An arginine stands out at this site. It sits on a helix of the target with an aspartate three positions before it, so a binder that settles here meets a positive and a negative charge side by side, at the edge of a surface that is otherwise largely greasy. The target is FlgN from the bacterium Dyella, a flagellar protein known as a chaperone for the proteins that join the flagellar hook to its filament.

Target sequence: MLKRALEDLDSELAAYRKLSGMLDEQFQTAKRLDTTSLVQVGDAIAQEVARLDQRRRARMQLLHVATTLANRLPAAKSKLARQALEKRCAELKQLAMQCKASTLRNGQLLASQYDIMQRVLRGEQHTYAPG

The arginine is Arg56 and its neighbor is Asp53. Around them the target's helices offer leucines, valines, methionines and alanines, with lysines such as Lys93 and Lys100 scattered among them. The binder is a small protein of 63 residues whose first two helices make the contact.

Starting binder sequence: VKQFNAPIEKYRKLAEEEGNPGGKAALARLRFLRRAMKDLHALDKLIRKLSGEPPSEDDEEEA

Folding the sequences together gives this model.
Amino acid sequence: MLKRALEDLDSELAAYRKLSGMLDEQFQTAKRLDTTSLVQVGDAIAQEVARLDQRRRARMQLLHVATTLANRLPAAKSKLARQALEKRCAELKQLAMQCKASTLRNGQLLASQYDIMQRVLRGEQHTYAPG
Amino acid sequence: VKQFNAPIEKYRKLAEEEGNPGGKAALARLRFLRRAMKDLHALDKLIRKLSGEPPSEDDEEEA
């Protein structure tokens, strides 16, 4: 039955939404320069990414089987099953692109803040005496 | 998929320049998203292939 595959896709959708939320939290944490929270959020993001990446192959095997089985159903049920798979696939693509955009947005902010911090630490506008 | 290539190259260079740990994390994230997008395109192709044709017993490849 393809119920298991649809449930797995719904779980993946939830995981991508969680990832998107953590990326937004990373942005907010970076804006307020909360370095402890920034580390914690970064670790959580990395763990979620690793978990999703580890499941990729098994998910694709399950989806391949489920799609094949959906095509063997009576025509009306087969159409509904394919539409359900297509909808979730499209939503996952959209969420992946959203996570890409958030990653790039966050990277720009963090790079800007890193550069500002380096200038402060170097004291570029201070007259630290040599020595 | 191709939309990921330029950002990945950017963060690959950043990860090399200064040991910026944020660069390595962003790179790994972008690489994962590219892999995931490739998977989703493959799934989309599979769905379209089957929707236009009767099944040809693709299950036999699983054996």

In the starting model, the binder's second helix does most of the work. Its Asp39 pairs with the target's Arg56 and its Arg35 with Asp53, while Phe32 lies against Tyr16, Val49 and Leu52. Further along, Met37, Leu40, Leu43, Leu46, Ile47 and Leu50 form a greasy stripe. The first helix adds Phe4, against Met97 and Lys100, and Pro7, against Leu104. No laboratory test stands behind any of this: the structures and the effects on binding are all computed.

The first trial puts aspartate in place of Pro7, on the binder's first helix. Relative to the best design so far, which is still the starting one, this replacement is predicted to favor complex formation with the target. Proline only touches the target's Leu104. Aspartate keeps that contact and adds a salt bridge to the target's Lys100, a natural match of opposite charges that probably helps. Nearby, the binder's Tyr11 now hydrogen-bonds to the backbone of Leu104 and rests on its side chain, and Asn20 reaches Ala111. The aspartate is carried forward.

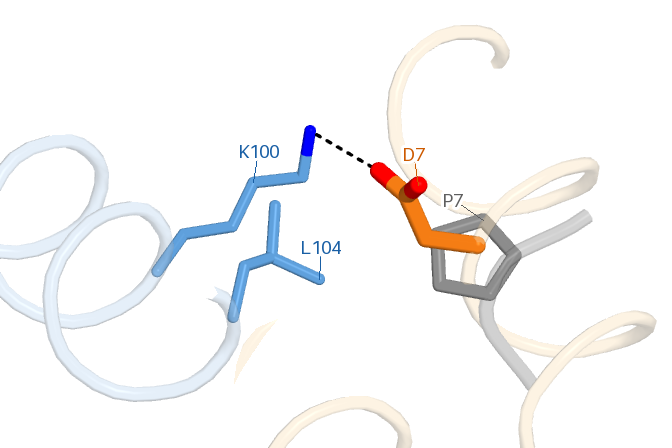
Aspartate in place of Pro7, with the old side chain gray, the new one orange and the target's Lys100 and Leu104 blue. Each close-up shows one of several predicted models, with close polar atoms joined by dashes; the text goes by what most predictions agree on, which may be fewer bonds.

The next trial turns to the far end of the second helix, with lysine in place of Leu50. Should this replacement be adopted, the model expects the target to be held more weakly. Leucine nestles among the target's Thr67, Ala70, Asn71 and Arg82, and its backbone hydrogen-bonds to Ser78. Lysine keeps only the contact with Asn71. A likely reason is that a charged side chain is a poor substitute for a greasy one here, the more so with the positive Arg82 close by. Leu50 stays.

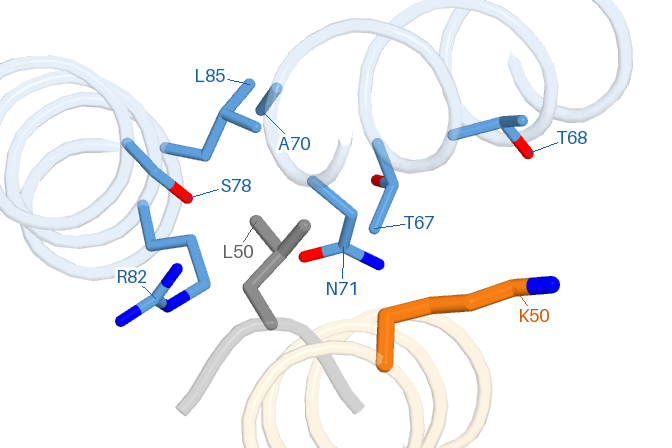
Lysine in place of Leu50, shown with the target's Thr67, Thr68, Ala70, Asn71, Ser78, Arg82 and Leu85.

In the third trial, lysine takes the place of Asp39, in the middle of the second helix. With lysine there, predicted binding to the target is far weaker than for the best design so far. Aspartate forms a salt bridge with the target's Arg56 and lies against Met60. For the lysine variant the model settles on no trustworthy arrangement of the two proteins, so there are no new contacts to read. The swap does replace an attraction to Arg56 with a repulsion, which probably accounts for much of the loss. Asp39 remains.

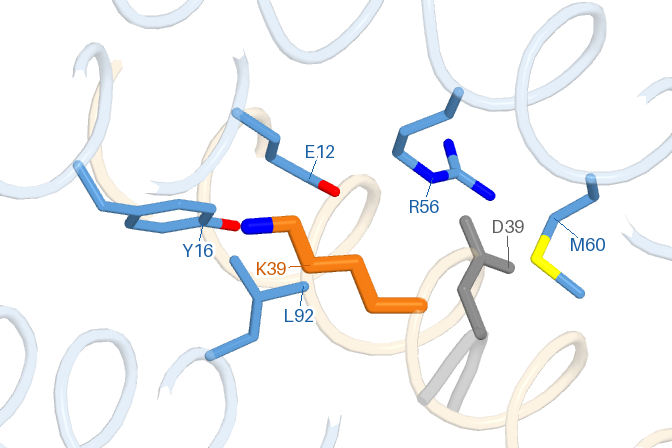
Lysine in place of Asp39, with the variant laid onto the earlier design's pose, near the target's Glu12, Tyr16, Arg56, Met60 and Leu92.

The fourth trial places glutamate in place of Met37, also in the second helix. Relative to the best design so far, the replacement is predicted to disfavor complex formation strongly. Methionine lies against the target's Met97 and the side chain of Lys93. Glutamate gives up both and pairs with Lys100 instead, but the whole binder shifts: Phe4 leaves Met97, and Asp7 loses its own salt bridge to Lys100. The new charge pair seems to come at the expense of an older one and of greasy contact. Met37 is kept.

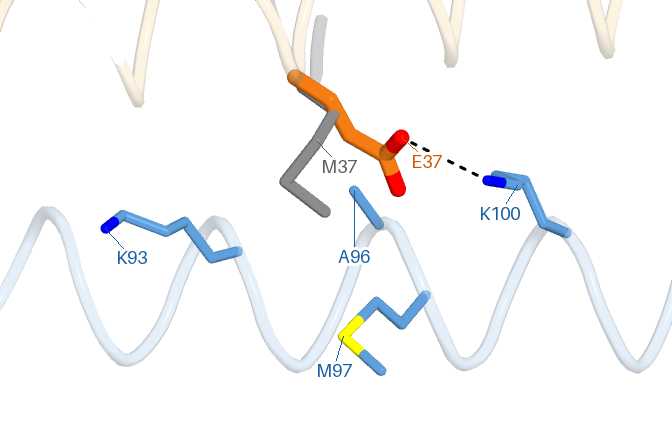
Glutamate in place of Met37, shown with the target's Lys93, Ala96, Met97 and Lys100.

The fifth trial returns to that position with the opposite charge, arginine in place of Met37. Should this replacement be adopted, the target is again expected to be held far more weakly. The model finds no dependable pose, so the lost contacts with Lys93 and Met97 can be named but nothing that replaces them. Since a negative and a positive side chain both do badly, the simplest inference is that this spot wants an uncharged, greasy one. The best design so far is unchanged.

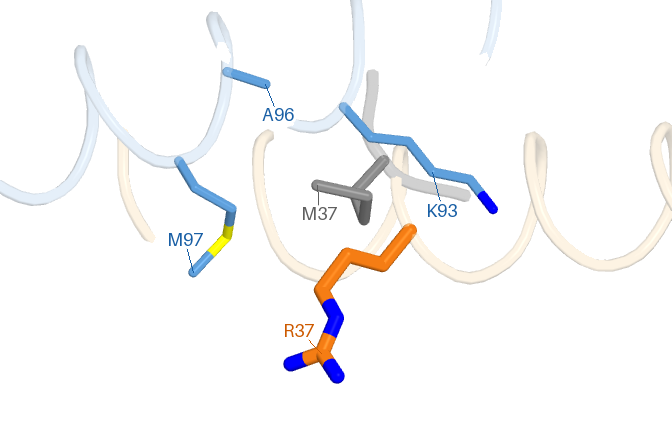
Arginine in place of Met37, with the variant laid onto the earlier design's pose, near the target's Lys93, Ala96 and Met97.

The sixth trial makes two replacements at once in the second helix: asparagine in place of Ala26, and isoleucine in place of Leu43. With both in place, predicted binding is weaker than for the best design so far. Ala26 merely sits near the target's Thr103 and Gly107, whereas asparagine hydrogen-bonds to the backbone of Thr103 and rests against it. Leu43 lies on Leu63 and Cys89, and isoleucine swaps Cys89 for Met60. Elsewhere, Asn20 loses Ala111, and Leu50 loses Ala70 and Arg82. Because the two changes arrive together, neither can be blamed on its own. Both are dropped.

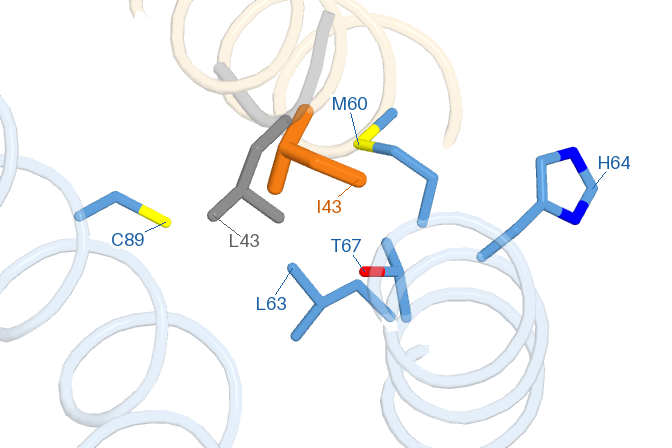
Isoleucine in place of Leu43, shown with the target's Met60, Leu63, His64, Thr67 and Cys89.

The seventh trial puts glutamate in place of Leu46, one helical turn further along. Relative to the best design so far, this replacement is predicted to disfavor complex formation with the target. Leucine packs against His64 and Thr67, and glutamate hydrogen-bonds to the same two residues. The partners stay the same while the kind of contact changes, which suggests that greasy burial is worth more here than new polar bonds. Leu46 stays.

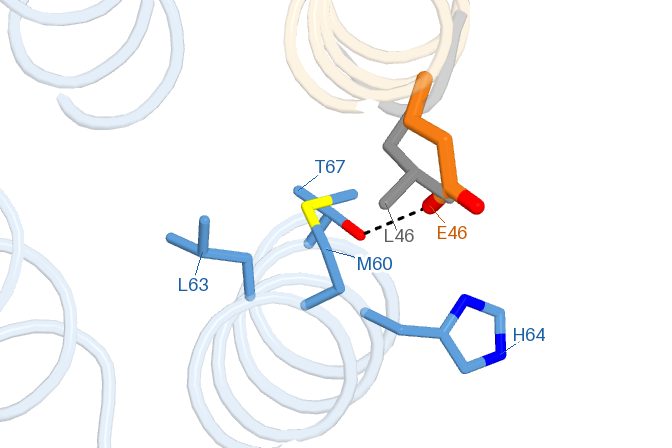
Glutamate in place of Leu46, shown with the target's Met60, Leu63, His64 and Thr67.

The eighth trial comes back to position 43, this time alone, with phenylalanine in place of Leu43. Should this replacement be adopted, the model expects the target to be held more weakly. Phenylalanine keeps Leu63 and Cys89 and also reaches Leu9 and Leu85, while Leu50 loses its contact with Arg82. On contacts alone this looks like a gain, so they do not explain the result. Leu43 is retained.

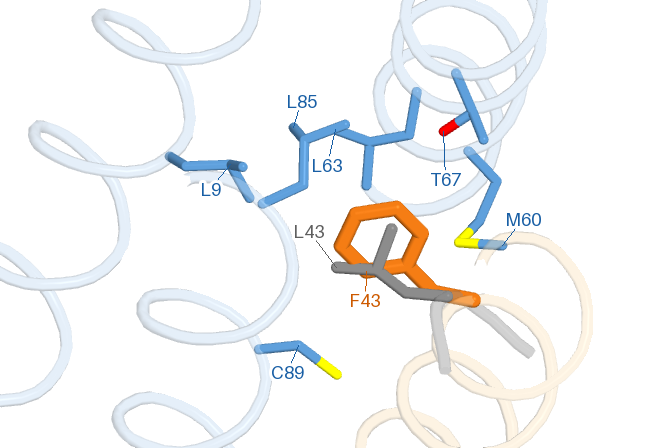
Phenylalanine in place of Leu43, shown with the target's Leu9, Met60, Leu63, Thr67, Leu85 and Cys89.

The ninth trial moves to the first helix, with phenylalanine in place of Tyr11. With this replacement, predicted binding to the target is stronger than for the best design so far. Tyrosine hydrogen-bonds to the backbone of Leu104 and to Gln108, and lies on Leu104 and Gly107. Phenylalanine lacks the hydroxyl and so loses those bonds, yet it still covers Leu104 and Gly107 and now rests on Gln108 too. The backbone hydrogen bond from Gln3 to Lys100 also goes. Perhaps a wholly greasy ring simply suits this patch better than one that must satisfy a polar group. The phenylalanine is carried forward, beside Asp7.

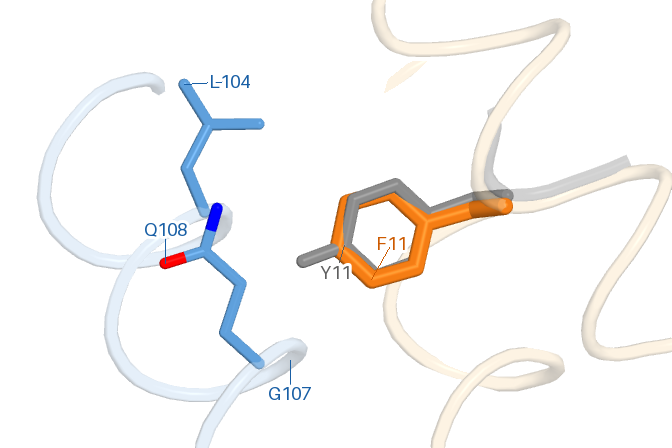
Phenylalanine in place of Tyr11, shown with the target's Leu104, Gly107 and Gln108.

The tenth trial sets proline in place of Ala36, in the middle of the second helix. Relative to the best design so far, this replacement is predicted to disfavor complex formation strongly. Alanine itself does little at the interface, being merely close to the target's Tyr16 and Arg56, and the proline variant yields no pose to trust. Proline tends to break a helix when placed within one, so the damage probably comes through the binder's own shape. Ala36 stays.

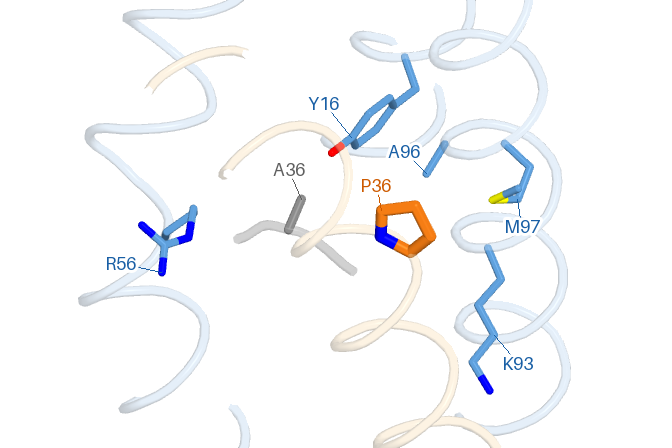
Proline in place of Ala36, with the variant laid onto the earlier design's pose, near the target's Tyr16, Arg56, Lys93, Ala96 and Met97.

The eleventh trial tries proline again, in place of Asp44, two turns further along the same helix. Should it be adopted, the target is expected to be held far more weakly. Aspartate forms a salt bridge with the target's Lys93; proline has no charge to offer and only comes near Lys93 and Cys89. Leu50 shifts as well, gaining Thr67 but losing Ala70 and Arg82. Loss of the charge pair and strain on the helix could both contribute, and this trial cannot separate them. Asp44 is kept.

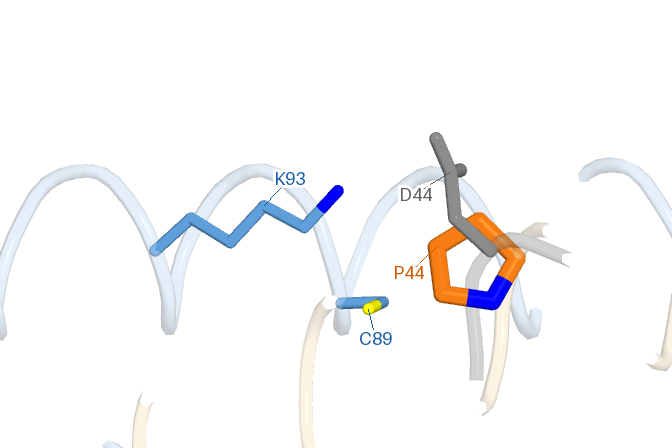
Proline in place of Asp44, shown with the target's Cys89 and Lys93.

The twelfth trial puts glutamate in place of Ser51, at the end of the second helix. With glutamate there, predicted binding is about the same as for the best design so far. Serine rests on the target's Arg82. Glutamate could in principle pair with that arginine, but in the model it only hovers near Arg82, Asn71, Ala75 and Ser78. With no firm contact made, a flat result is unsurprising. The design keeps its serine.

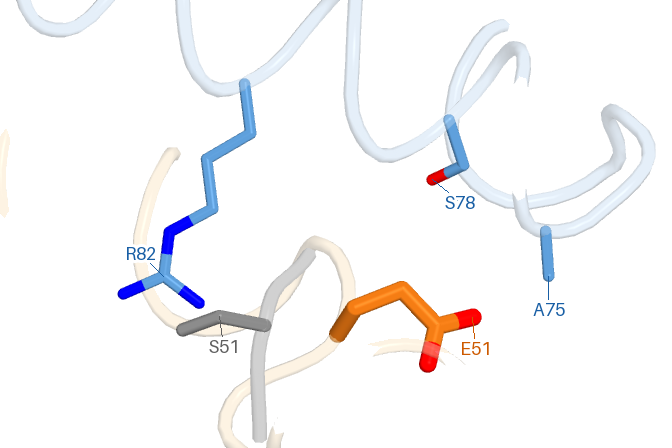
Glutamate in place of Ser51, shown with the target's Ala75, Ser78 and Arg82.

The thirteenth trial places tyrosine in place of Phe32, in the second helix near the charged pair. Relative to the best design so far, this replacement is predicted to leave complex formation about unaffected. Tyrosine keeps every contact of phenylalanine, with Tyr16, Val49, Leu52, Asp53 and Arg56, and adds a hydrogen bond to Tyr16. That bond brings no visible benefit, perhaps because the shared aromatic ring already does most of the work. Phe32 stays.

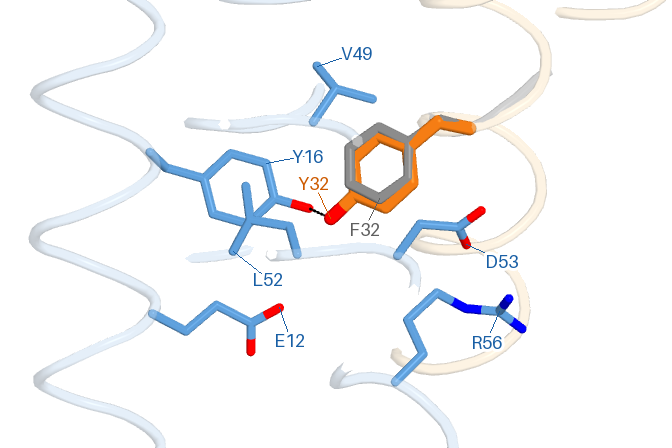
Tyrosine in place of Phe32, shown with the target's Glu12, Tyr16, Val49, Leu52, Asp53 and Arg56.

The fourteenth trial revisits position 44 with glutamate in place of Asp44. Should this replacement be adopted, the model expects the target to be held more weakly. Glutamate has the same charge on a longer side chain. It keeps the salt bridge to Lys93 and adds contact with Lys93 and Cys89, and Leu50 gains Thr67. Nothing in these contacts explains the loss. Asp44 remains.

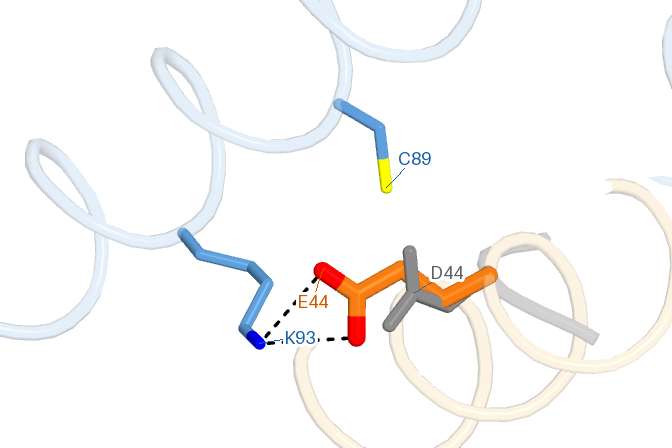
Glutamate in place of Asp44, shown with the target's Cys89 and Lys93.

The fifteenth trial combines two replacements: proline in place of Gln3, near the start of the first helix, and alanine in place of Gly22, near the start of the second. With both in place, predicted binding is stronger than for the best design so far. At position 3 little changes at the interface, since both side chains only graze Lys100. At position 22, glycine sits near Leu110 and Ala111 without firm contact, while alanine's methyl group packs against both. Leu50 also gains Thr67. The contacts point toward the alanine, but the two were never tried apart, so the credit stays shared. Both are carried forward.

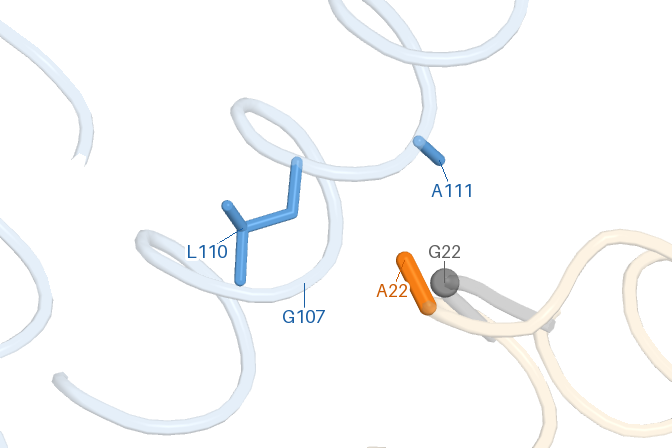
Alanine in place of Gly22, shown with the target's Gly107, Leu110 and Ala111.

The sixteenth trial puts glutamine in place of Lys49, late in the second helix. Relative to the best design so far, this replacement is predicted to leave complex formation about unchanged. Lysine comes only loosely near the target's Asn71, and so does glutamine. A side chain with so little contact probably has little to lose. Lys49 is kept.

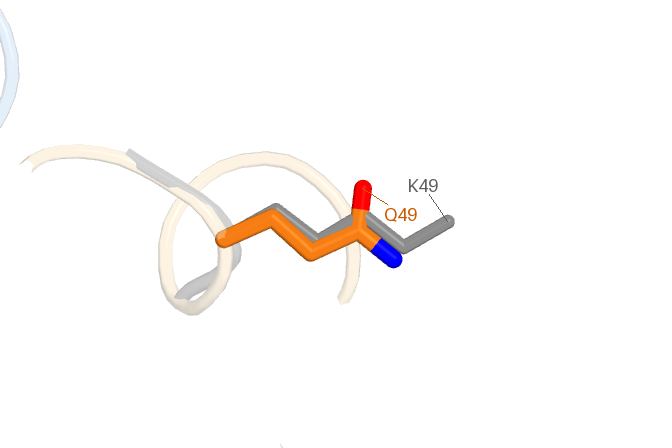
Glutamine in place of Lys49, a position with no target residue close enough to be drawn.

The seventeenth trial sets asparagine in place of Leu30, in the first half of the second helix. Should it be adopted, the target is expected to be held far more weakly. Leucine packs on Thr103 and Leu104. Asparagine merely approaches Thr103, and the binder shifts: Phe4 loses Met97 and Lys100, and Asp7 loses its salt bridge to Lys100. Phe11 and Arg29 find some new greasy neighbors, evidently without making up the difference. A polar side chain seems a poor fit against Leu104. Leu30 stays.

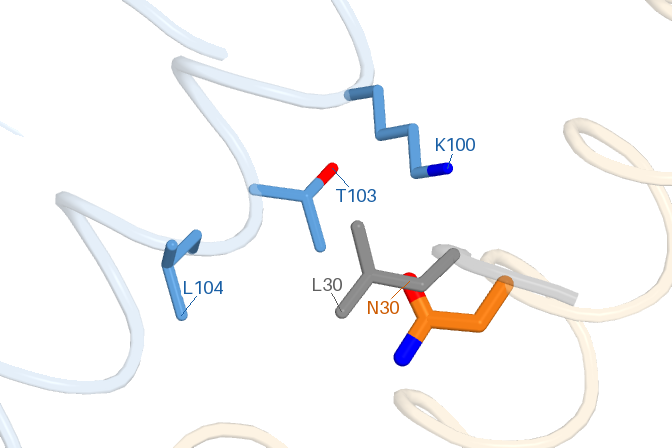
Asparagine in place of Leu30, shown with the target's Lys100, Thr103 and Leu104.

The best design overall is therefore the one that emerges from the fifteenth trial, with Pro3, Asp7, Phe11 and Ala22. It is predicted to bind far better than the starting design.

Final binder sequence: VKPFNADIEKFRKLAEEEGNPAGKAALARLRFLRRAMKDLHALDKLIRKLSGEPPSEDDEEEA

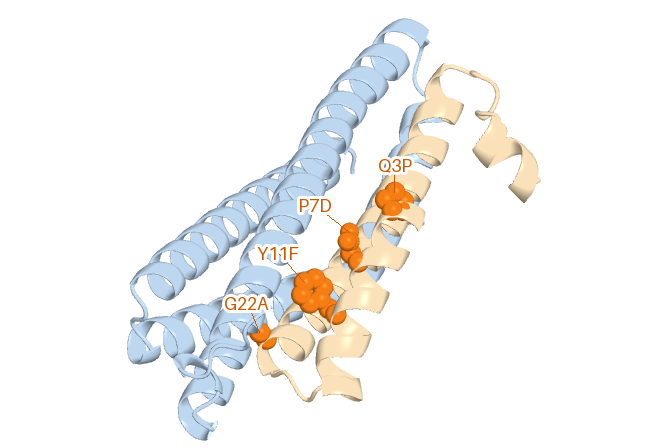
The whole final complex, with the target pale blue, the binder pale orange and the side chains that differ from the start shown as orange spheres.

What does this target want from a binder? The predictions favor a second helix whose greasy stripe is left intact. Leucine is preferred at position 30 over asparagine, at 46 over glutamate and at 50 over lysine, and methionine at 37 over either charge. Position 43 is fussier: leucine does better than the larger phenylalanine, and isoleucine also falls short, though only in company with a change at position 26. Position 32 needs an aromatic ring, and phenylalanine and tyrosine serve about equally well.

Charges pay where they meet their opposites. The predictions favor a negative side chain at 39, facing Arg56, and at 7, facing Lys100. At 44, facing Lys93, aspartate is preferred even to glutamate, for reasons the contacts do not show. An added salt bridge or hydrogen bond is no guarantee, as the glutamates at 37 and 46 suggest.

On the first helix, phenylalanine is favored over tyrosine at 11, against Leu104 and Gly107. A small alanine at 22, against Leu110 and Ala111, looks promising, but its share of the gain cannot be told from that of proline at 3. Positions 49 and 51 accept the changes tried there, so they are reasonable places to adjust other properties. Above all, the predictions advise against proline within the second helix, at 36 or 44, and against charge or polarity where the target offers a greasy surface.